# Fitting a Minibinder to a DUF3846 Protein

A tryptophan, with its broad double ring, is the most distinctive residue of this site on a DUF3846 domain-containing protein from Rhodospirillales. It sits in a loop, on a surface that also includes strands and a helix.

Target sequence: MSVLPIGHLEFTRADIHILLNRGCELVDRGLAGACVPVETDAGELVIALLDYDHQCLICAIGKAQGWYYALDAAWQPLAQGRFIDDVLAILPGALEAHRPAAANAC

Starting 85-residue minibinder: MHVHRERAFIPGYRSVSLRARTEGELPPDVLNLYLRVAAYLAVNELRKRRPSPSRRRFRFIIRMYALDEDGELVPVEVEVTLERA

Predicted structure:
């Protein structure tokens, strides 16, 4: 693969640091297992939040065409907005939906 | 460039092979985390595609990124080869 920038990177550097810092906080508190930037097949960067013990997606956050978007555990659209806080606002609900340690739901 | 090879065991798969390429050295615990994440992301993608039951071997390239000490994104590319049971 090329050494050029990530294919379709619309996140600013600040966006990435905000999202990764939030994800690291959740991991440190035991609310999530991992927070990892991942490139999709379409070349878009998403920040994936995973349940480390069950290795399931809790949610993912991306940015396209000036809009932040969030995906649920089934990779389906959950939220979108023009500000990063619009997608950060979904995190408590996504964690709560995952919280019962319902591993069989994954 | 660094190349790391590992195998993983995931229920339902005869074999799971992982080959990571990084531009620099990663701590072993970080590398292990990324290998585990790559394996499960590949499995998730395989399940989403719903491939033919007769196809048993699949290869995915999972491109991830880690933060270095300076806060810069460093690519971590993992080739995942899955063989269904």
């Amino acid at each position: 693969m090329s050494v050029l920038p990530i294919g379709h990177l619309e996140f600013t550097r600040a966006d990435i640091h905000i999202l990764l810092n939030r994800g690291c906080e959740l991991v440190d508190r035991g609310l999530a297992g991992a927070c990892v930037p991942v490139e999709t097949d379409a070349g878009e960067l998403v920040i994936a939040l995973l349940d480390y013990d069950h290795q399931c997606l809790i949610c993912a956050i991306g940015k396209a065409q000036g809009w932040y978007y969030a995906l649920d555990a089934a990779w389906q659209p959950l939220a979108q907005g023009r500000f990063i806080d619009d997608v950060l606002a979904i995190l408590p609900g996504a964690l709560e939906a995952h919280r019962p340690a319902a591993a069989n739901a994954c | 460039m660094h190349v790391h090879r590992e195998r993983a065991f995931i229920p339902g798969y005869r074999s799971v092979s992982l080959r990571a390429r990084t531009e620099g050295e990663l701590p072993p615990d970080v590398l292990n985390l990324y290998l585990r994440v790559a394996a499960y992301l590949a499995v998730n993608e395989l399940r989403k595609r719903r491939p033919s039951p007769s196809r048993r071997r699949f290869r995915f390239i999972i491109r991830m990124y880690a933060l270095d000490e300076d806060g810069e994104l460093v690519p971590v590319e993992v080739e995942v080869t899955l063989e269904r049971a």

Every structure and binding outcome here is computed, and none comes from a measurement. Each mutant is made from and compared with the parent, the best design up to that point.

## The paired strand and the binder's helix

Problem: What does R to P at position 63, in the binder's third strand, do?

Solution: Predicted binding is greatly reduced. R63 rests against target E39 and shares a backbone hydrogen bond with it, while the mutant cannot be placed reliably. Proline lacks an amide hydrogen and probably disrupts the strand pairing.

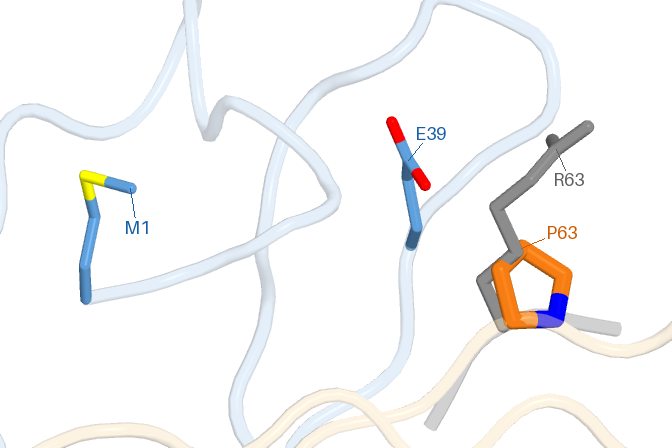
R to P at position 63, with the old side chain gray, the new one orange, and target M1 and E39 blue. Only one of the repeated predictions is pictured each time, with dashes for its possible hydrogen bonds; the text follows the consensus of the predictions, so the two can differ.

Problem: What about R to T at position 36 and Y to Q at 40, in the helix, plus R to H at 63 and E to V at 77, in the strands?

Solution: The combination is predicted to be harmful. Binder R36, Y40 and R63 meet target Y52, Q55 and E39, respectively. The mutant's placement is uncertain, and no single substitution can be blamed.

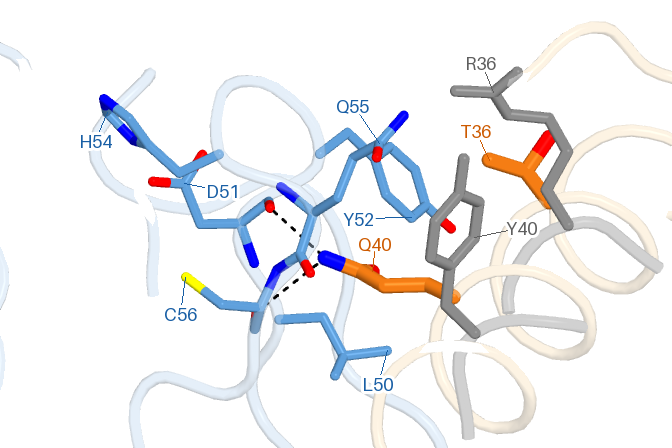
Y to Q at position 40 and R to T at 36, with target Y52, H54 and Q55.

Problem: How does Y to G at position 40 fare?

Solution: Predicted binding improves, and this becomes the parent. The tyrosine leans on target Q55, whereas glycine only grazes H54 and Q55. Removing the ring may let the helix settle against this target loop.

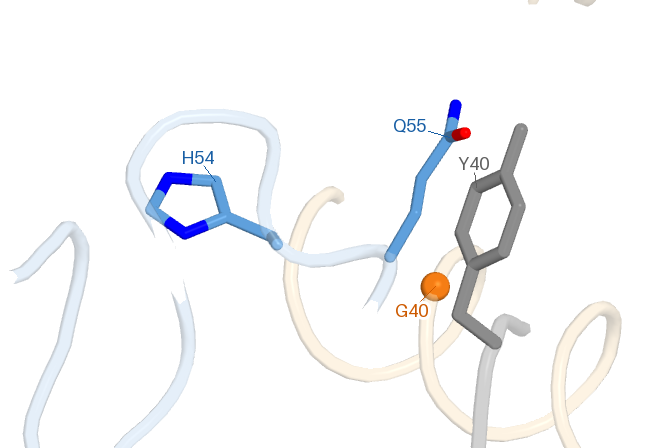
Y to G at position 40, with target H54 and Q55.

Problem: What follows from L to E at position 41, N to D at 44 and R to K at 47, in the helix, with L to K at 73, in the fourth strand?

Solution: Predicted binding falls sharply, leaving no dependable model of the complex. Binder L41 lies against target V38 and L50, and binder L73 against target I16. Charging these greasy contacts is a likely cause, though neither substitution is tested alone.

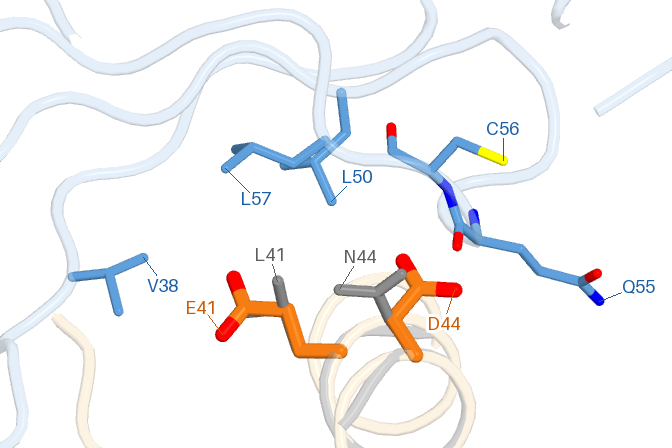
L to E at position 41 and N to D at 44, overlaid on the parent's pose, with target V38, L50 and Q55.

Problem: What happens with Y to V at position 65, in the third strand?

Solution: It is predicted to be very harmful. Y65 pairs its backbone with target P37, presses on P37 and L45, and hydrogen-bonds to E39. The mutant has no convincing placement. Valine suits strands but presumably lacks the reach.

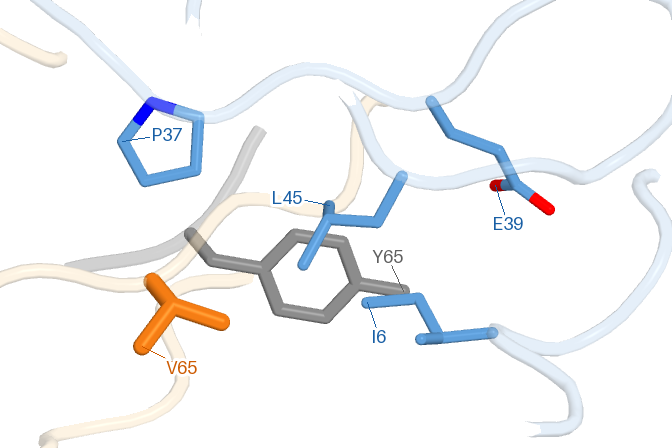
Y to V at position 65, with target I6, P37, E39 and L45.

Problem: Back in the helix, what does Y to A at position 34 do?

Solution: Predicted binding drops steeply. Y34 covers target V36, a hydrophobic contact that alanine is probably too short to make, and the mutant's position becomes unclear.

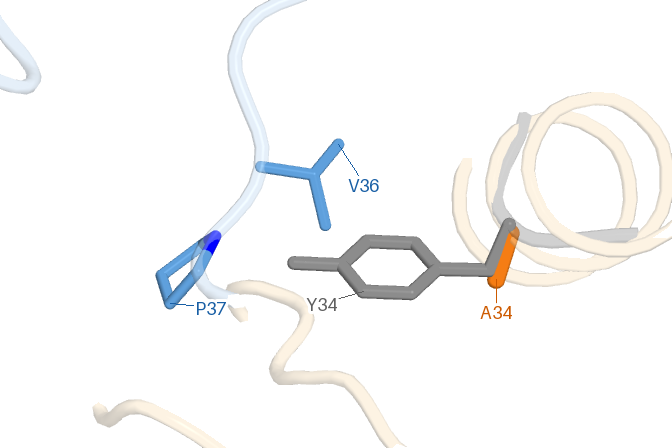
Y to A at position 34, overlaid on the parent's pose, with target V36 and P37.

Problem: And Y to W at position 34?

Solution: This too is predicted to be very harmful, again without a reliable placement. Since smaller and larger side chains both lose, the fit against target V36 seems to depend on tyrosine's particular shape.

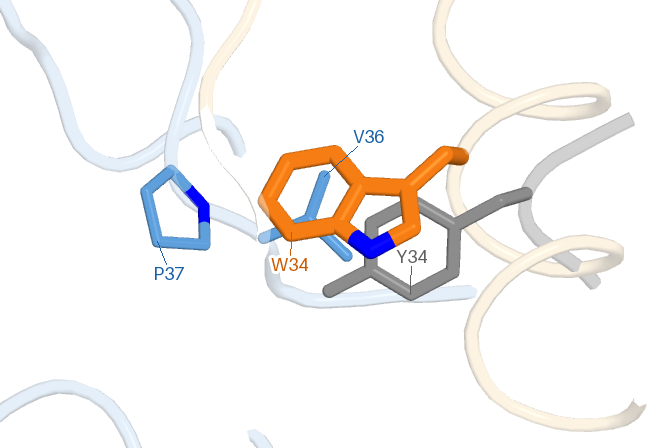
Y to W at position 34, with target V36 and P37.

Problem: Further along the helix, what comes of E to K at position 45?

Solution: It is predicted to be helpful and is carried forward. The parent's glutamate has no lasting contact, while lysine forms a salt bridge with target D41, so charge attraction is the likely reason. Elsewhere, binder M64 gains contact with target V38, and binder R36 stops resting on target H54.

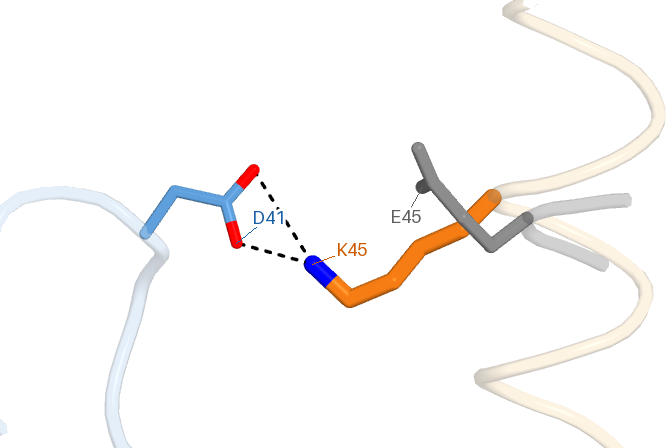
E to K at position 45, with target D41.

## Across the binder's sheet

Problem: What is the effect of P to D at position 75, in the fourth strand?

Solution: Predicted binding is reduced. Neither residue touches the target consistently, so the contacts do not explain it.

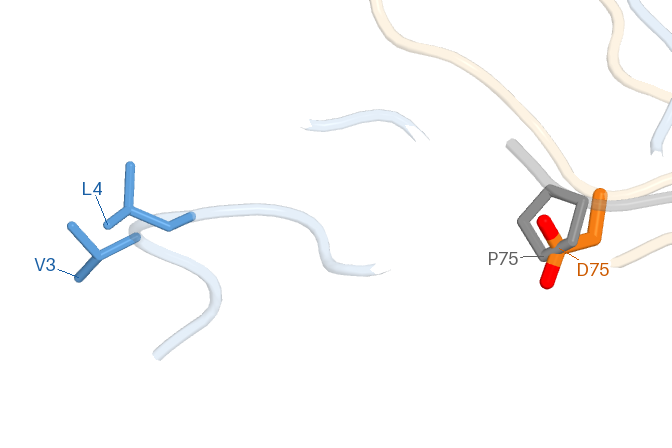
P to D at position 75, with target V3 and L4.

Problem: On the same strand, how does E to V at position 77 do alone?

Solution: It is predicted to be harmless, and the parent stays. Valine gives up glutamate's contact with target M1, which appears dispensable, while binder Y65 settles against target E39.

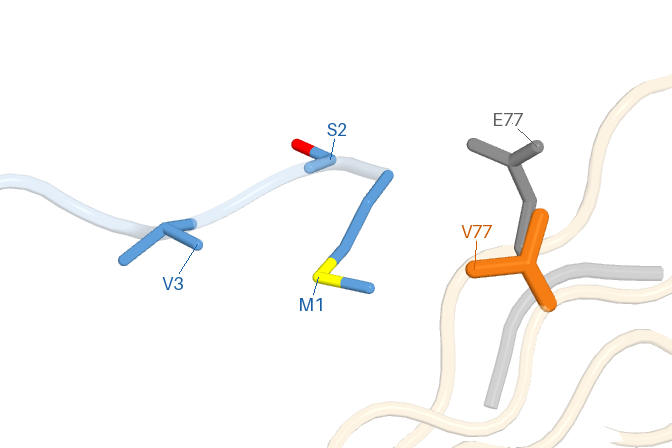
E to V at position 77, with target M1, S2 and V3.

Problem: What if the strands take T to Q at position 22, I to F at 62, G to E at 71 and E to S at 77?

Solution: Predicted binding declines. Binder G71 only brushes target R13 and H17, whereas E71 lies against H17 and hydrogen-bonds to it. Position 62 loses a faint touch on target V38, 77 leaves target M1, and 22 stays out of contact. The new bond does not ensure a better design, and the cause of the loss is unresolved.

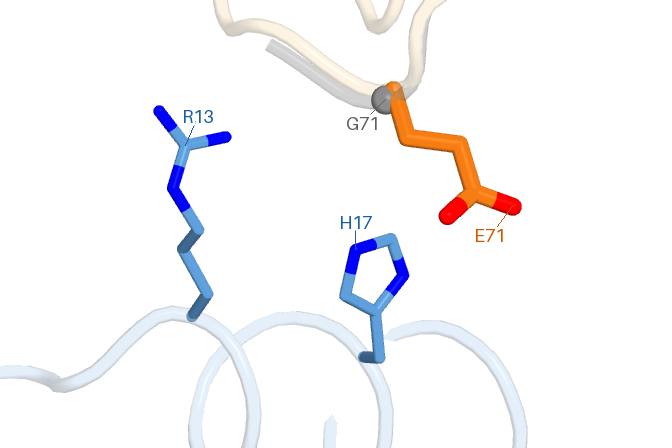
G to E at position 71, with target R13 and H17.

Problem: What does L to I at position 67, in the third strand, do?

Solution: It is predicted to be harmful. Both isomers touch target L20, and binder R36 gains contact with target H54, so the contacts offer no clear explanation. Branching nearer the backbone may fit less well.

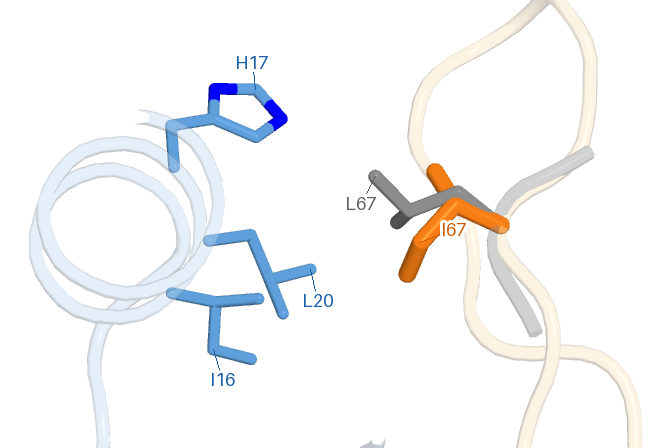
L to I at position 67, with target I16, H17 and L20.

Problem: How about P to L at position 75?

Solution: Predicted binding is essentially unchanged, and proline is kept. Neither residue holds the target, though binder R63 adds a salt bridge to target E39 and binder Y65 nestles against it. Position 75 apparently tolerates leucine better than aspartate.

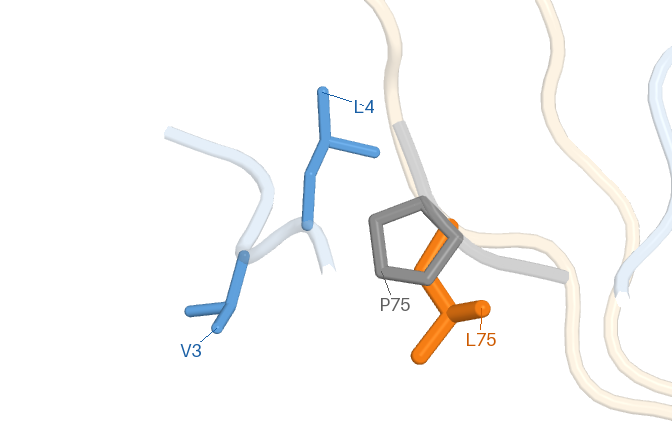
P to L at position 75, with target V3 and L4.

Problem: What happens with R to L at position 63?

Solution: Predicted binding is reduced. Leucine keeps both the backbone bond and the packing with target E39, but binder V37 loses target L50. The side chain seems to matter too, perhaps because arginine complements the acidic E39.

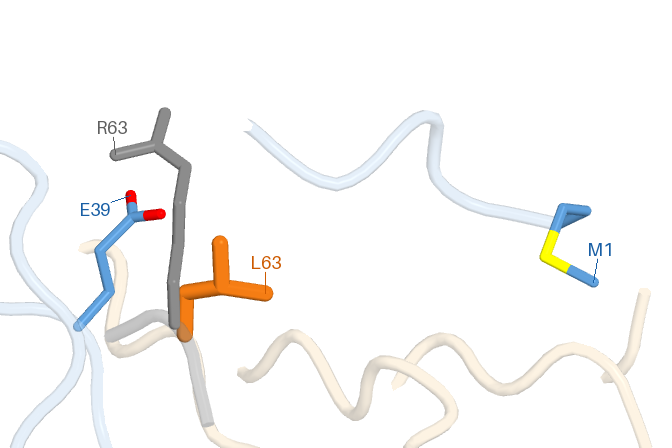
R to L at position 63, with target M1 and E39.

## The rim of the interface

Problem: What results from G to E at position 24, in a loop, R to N at 36 and K to R at 48, in the helix, and E to D at 72, in the fourth strand?

Solution: Predicted binding is improved, making this the parent. Binder K48 hydrogen-bonds to the backbone of target A74, whereas R48 lies on target W75, which binder L41 now also reaches. Arginine's flat, charged tip suits aromatic rings, but the credit belongs to the whole set.

Binder D72 keeps the salt bridge to target R13, and binder Y65 gains packing against target E39. Position 36 trades glancing contacts with target Y52 and Q55 for one with H54, while 24 stays clear.

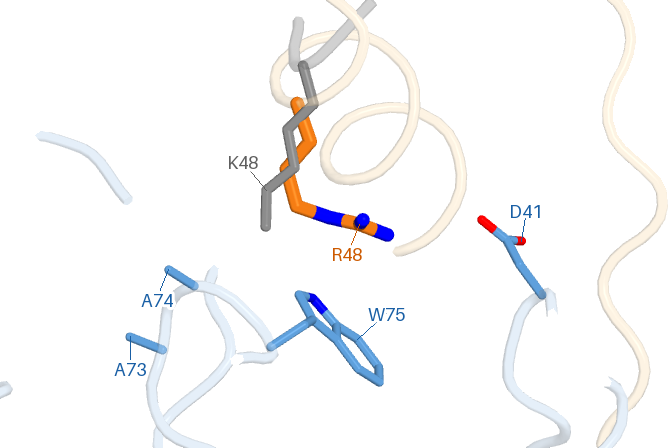
K to R at position 48, with target D41, A74 and W75.

Problem: What does R to P at position 47, in the helix, do?

Solution: It is predicted to be harmful. The hydrogen bond to target Q55 disappears, binder V37 leaves target L50, and binder L41 and R48 leave target W75. Such widespread losses suggest that proline distorts the helix.

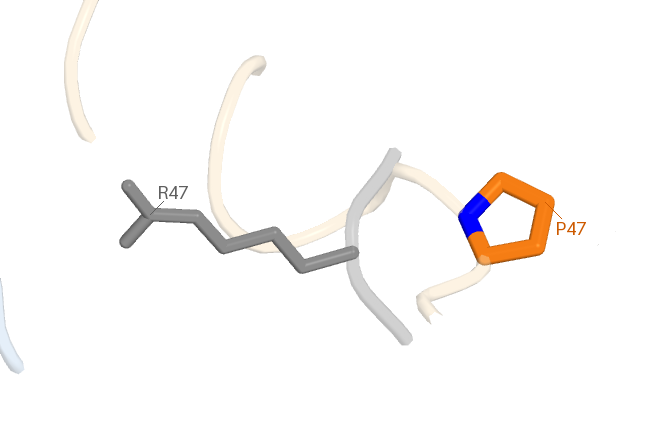
R to P at position 47, with the parent overlaid on the mutant's pose.

## The whole interface

The best design carries Y to G at position 40, E to K at 45, G to E at 24, R to N at 36, K to R at 48 and E to D at 72. Its predicted binding is far better than the start's, and its interface is modelled with confidence.

Final sequence: MHVHRERAFIPGYRSVSLRARTEEELPPDVLNLYLNVAAGLAVNKLRRRRPSPSRRRFRFIIRMYALDEDGDLVPVEVEVTLERA

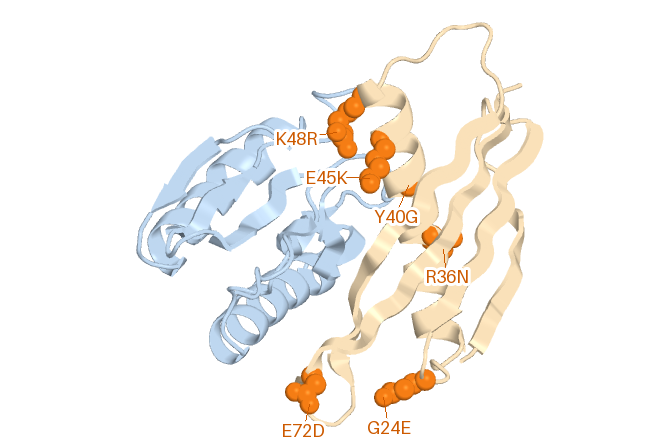
The final complex, with the target pale blue, the binder pale orange, and side chains that differ from the start as orange spheres.

The predictions favor a binder strand whose backbone pairs with target P37 and E39, carrying tyrosine at 65 and arginine at 63. Beside it, binder Y34, V37, L41 and M64 cover the hydrophobic target patch of V36, V38 and L50, while leucines at 67 and 73 meet target L20 and I16.

Around this core, the models prefer glycine to tyrosine at 40, and lysine at 45 opposite target D41. The best design also sets an acid at 72 against target R13 and arginine at 48 against target W75, though neither is tested alone. The predictions argue against proline at 47 or 63, aspartate at 75, reshaping the side chains at 34, 65 or 67, and probably charges at 41 or 73.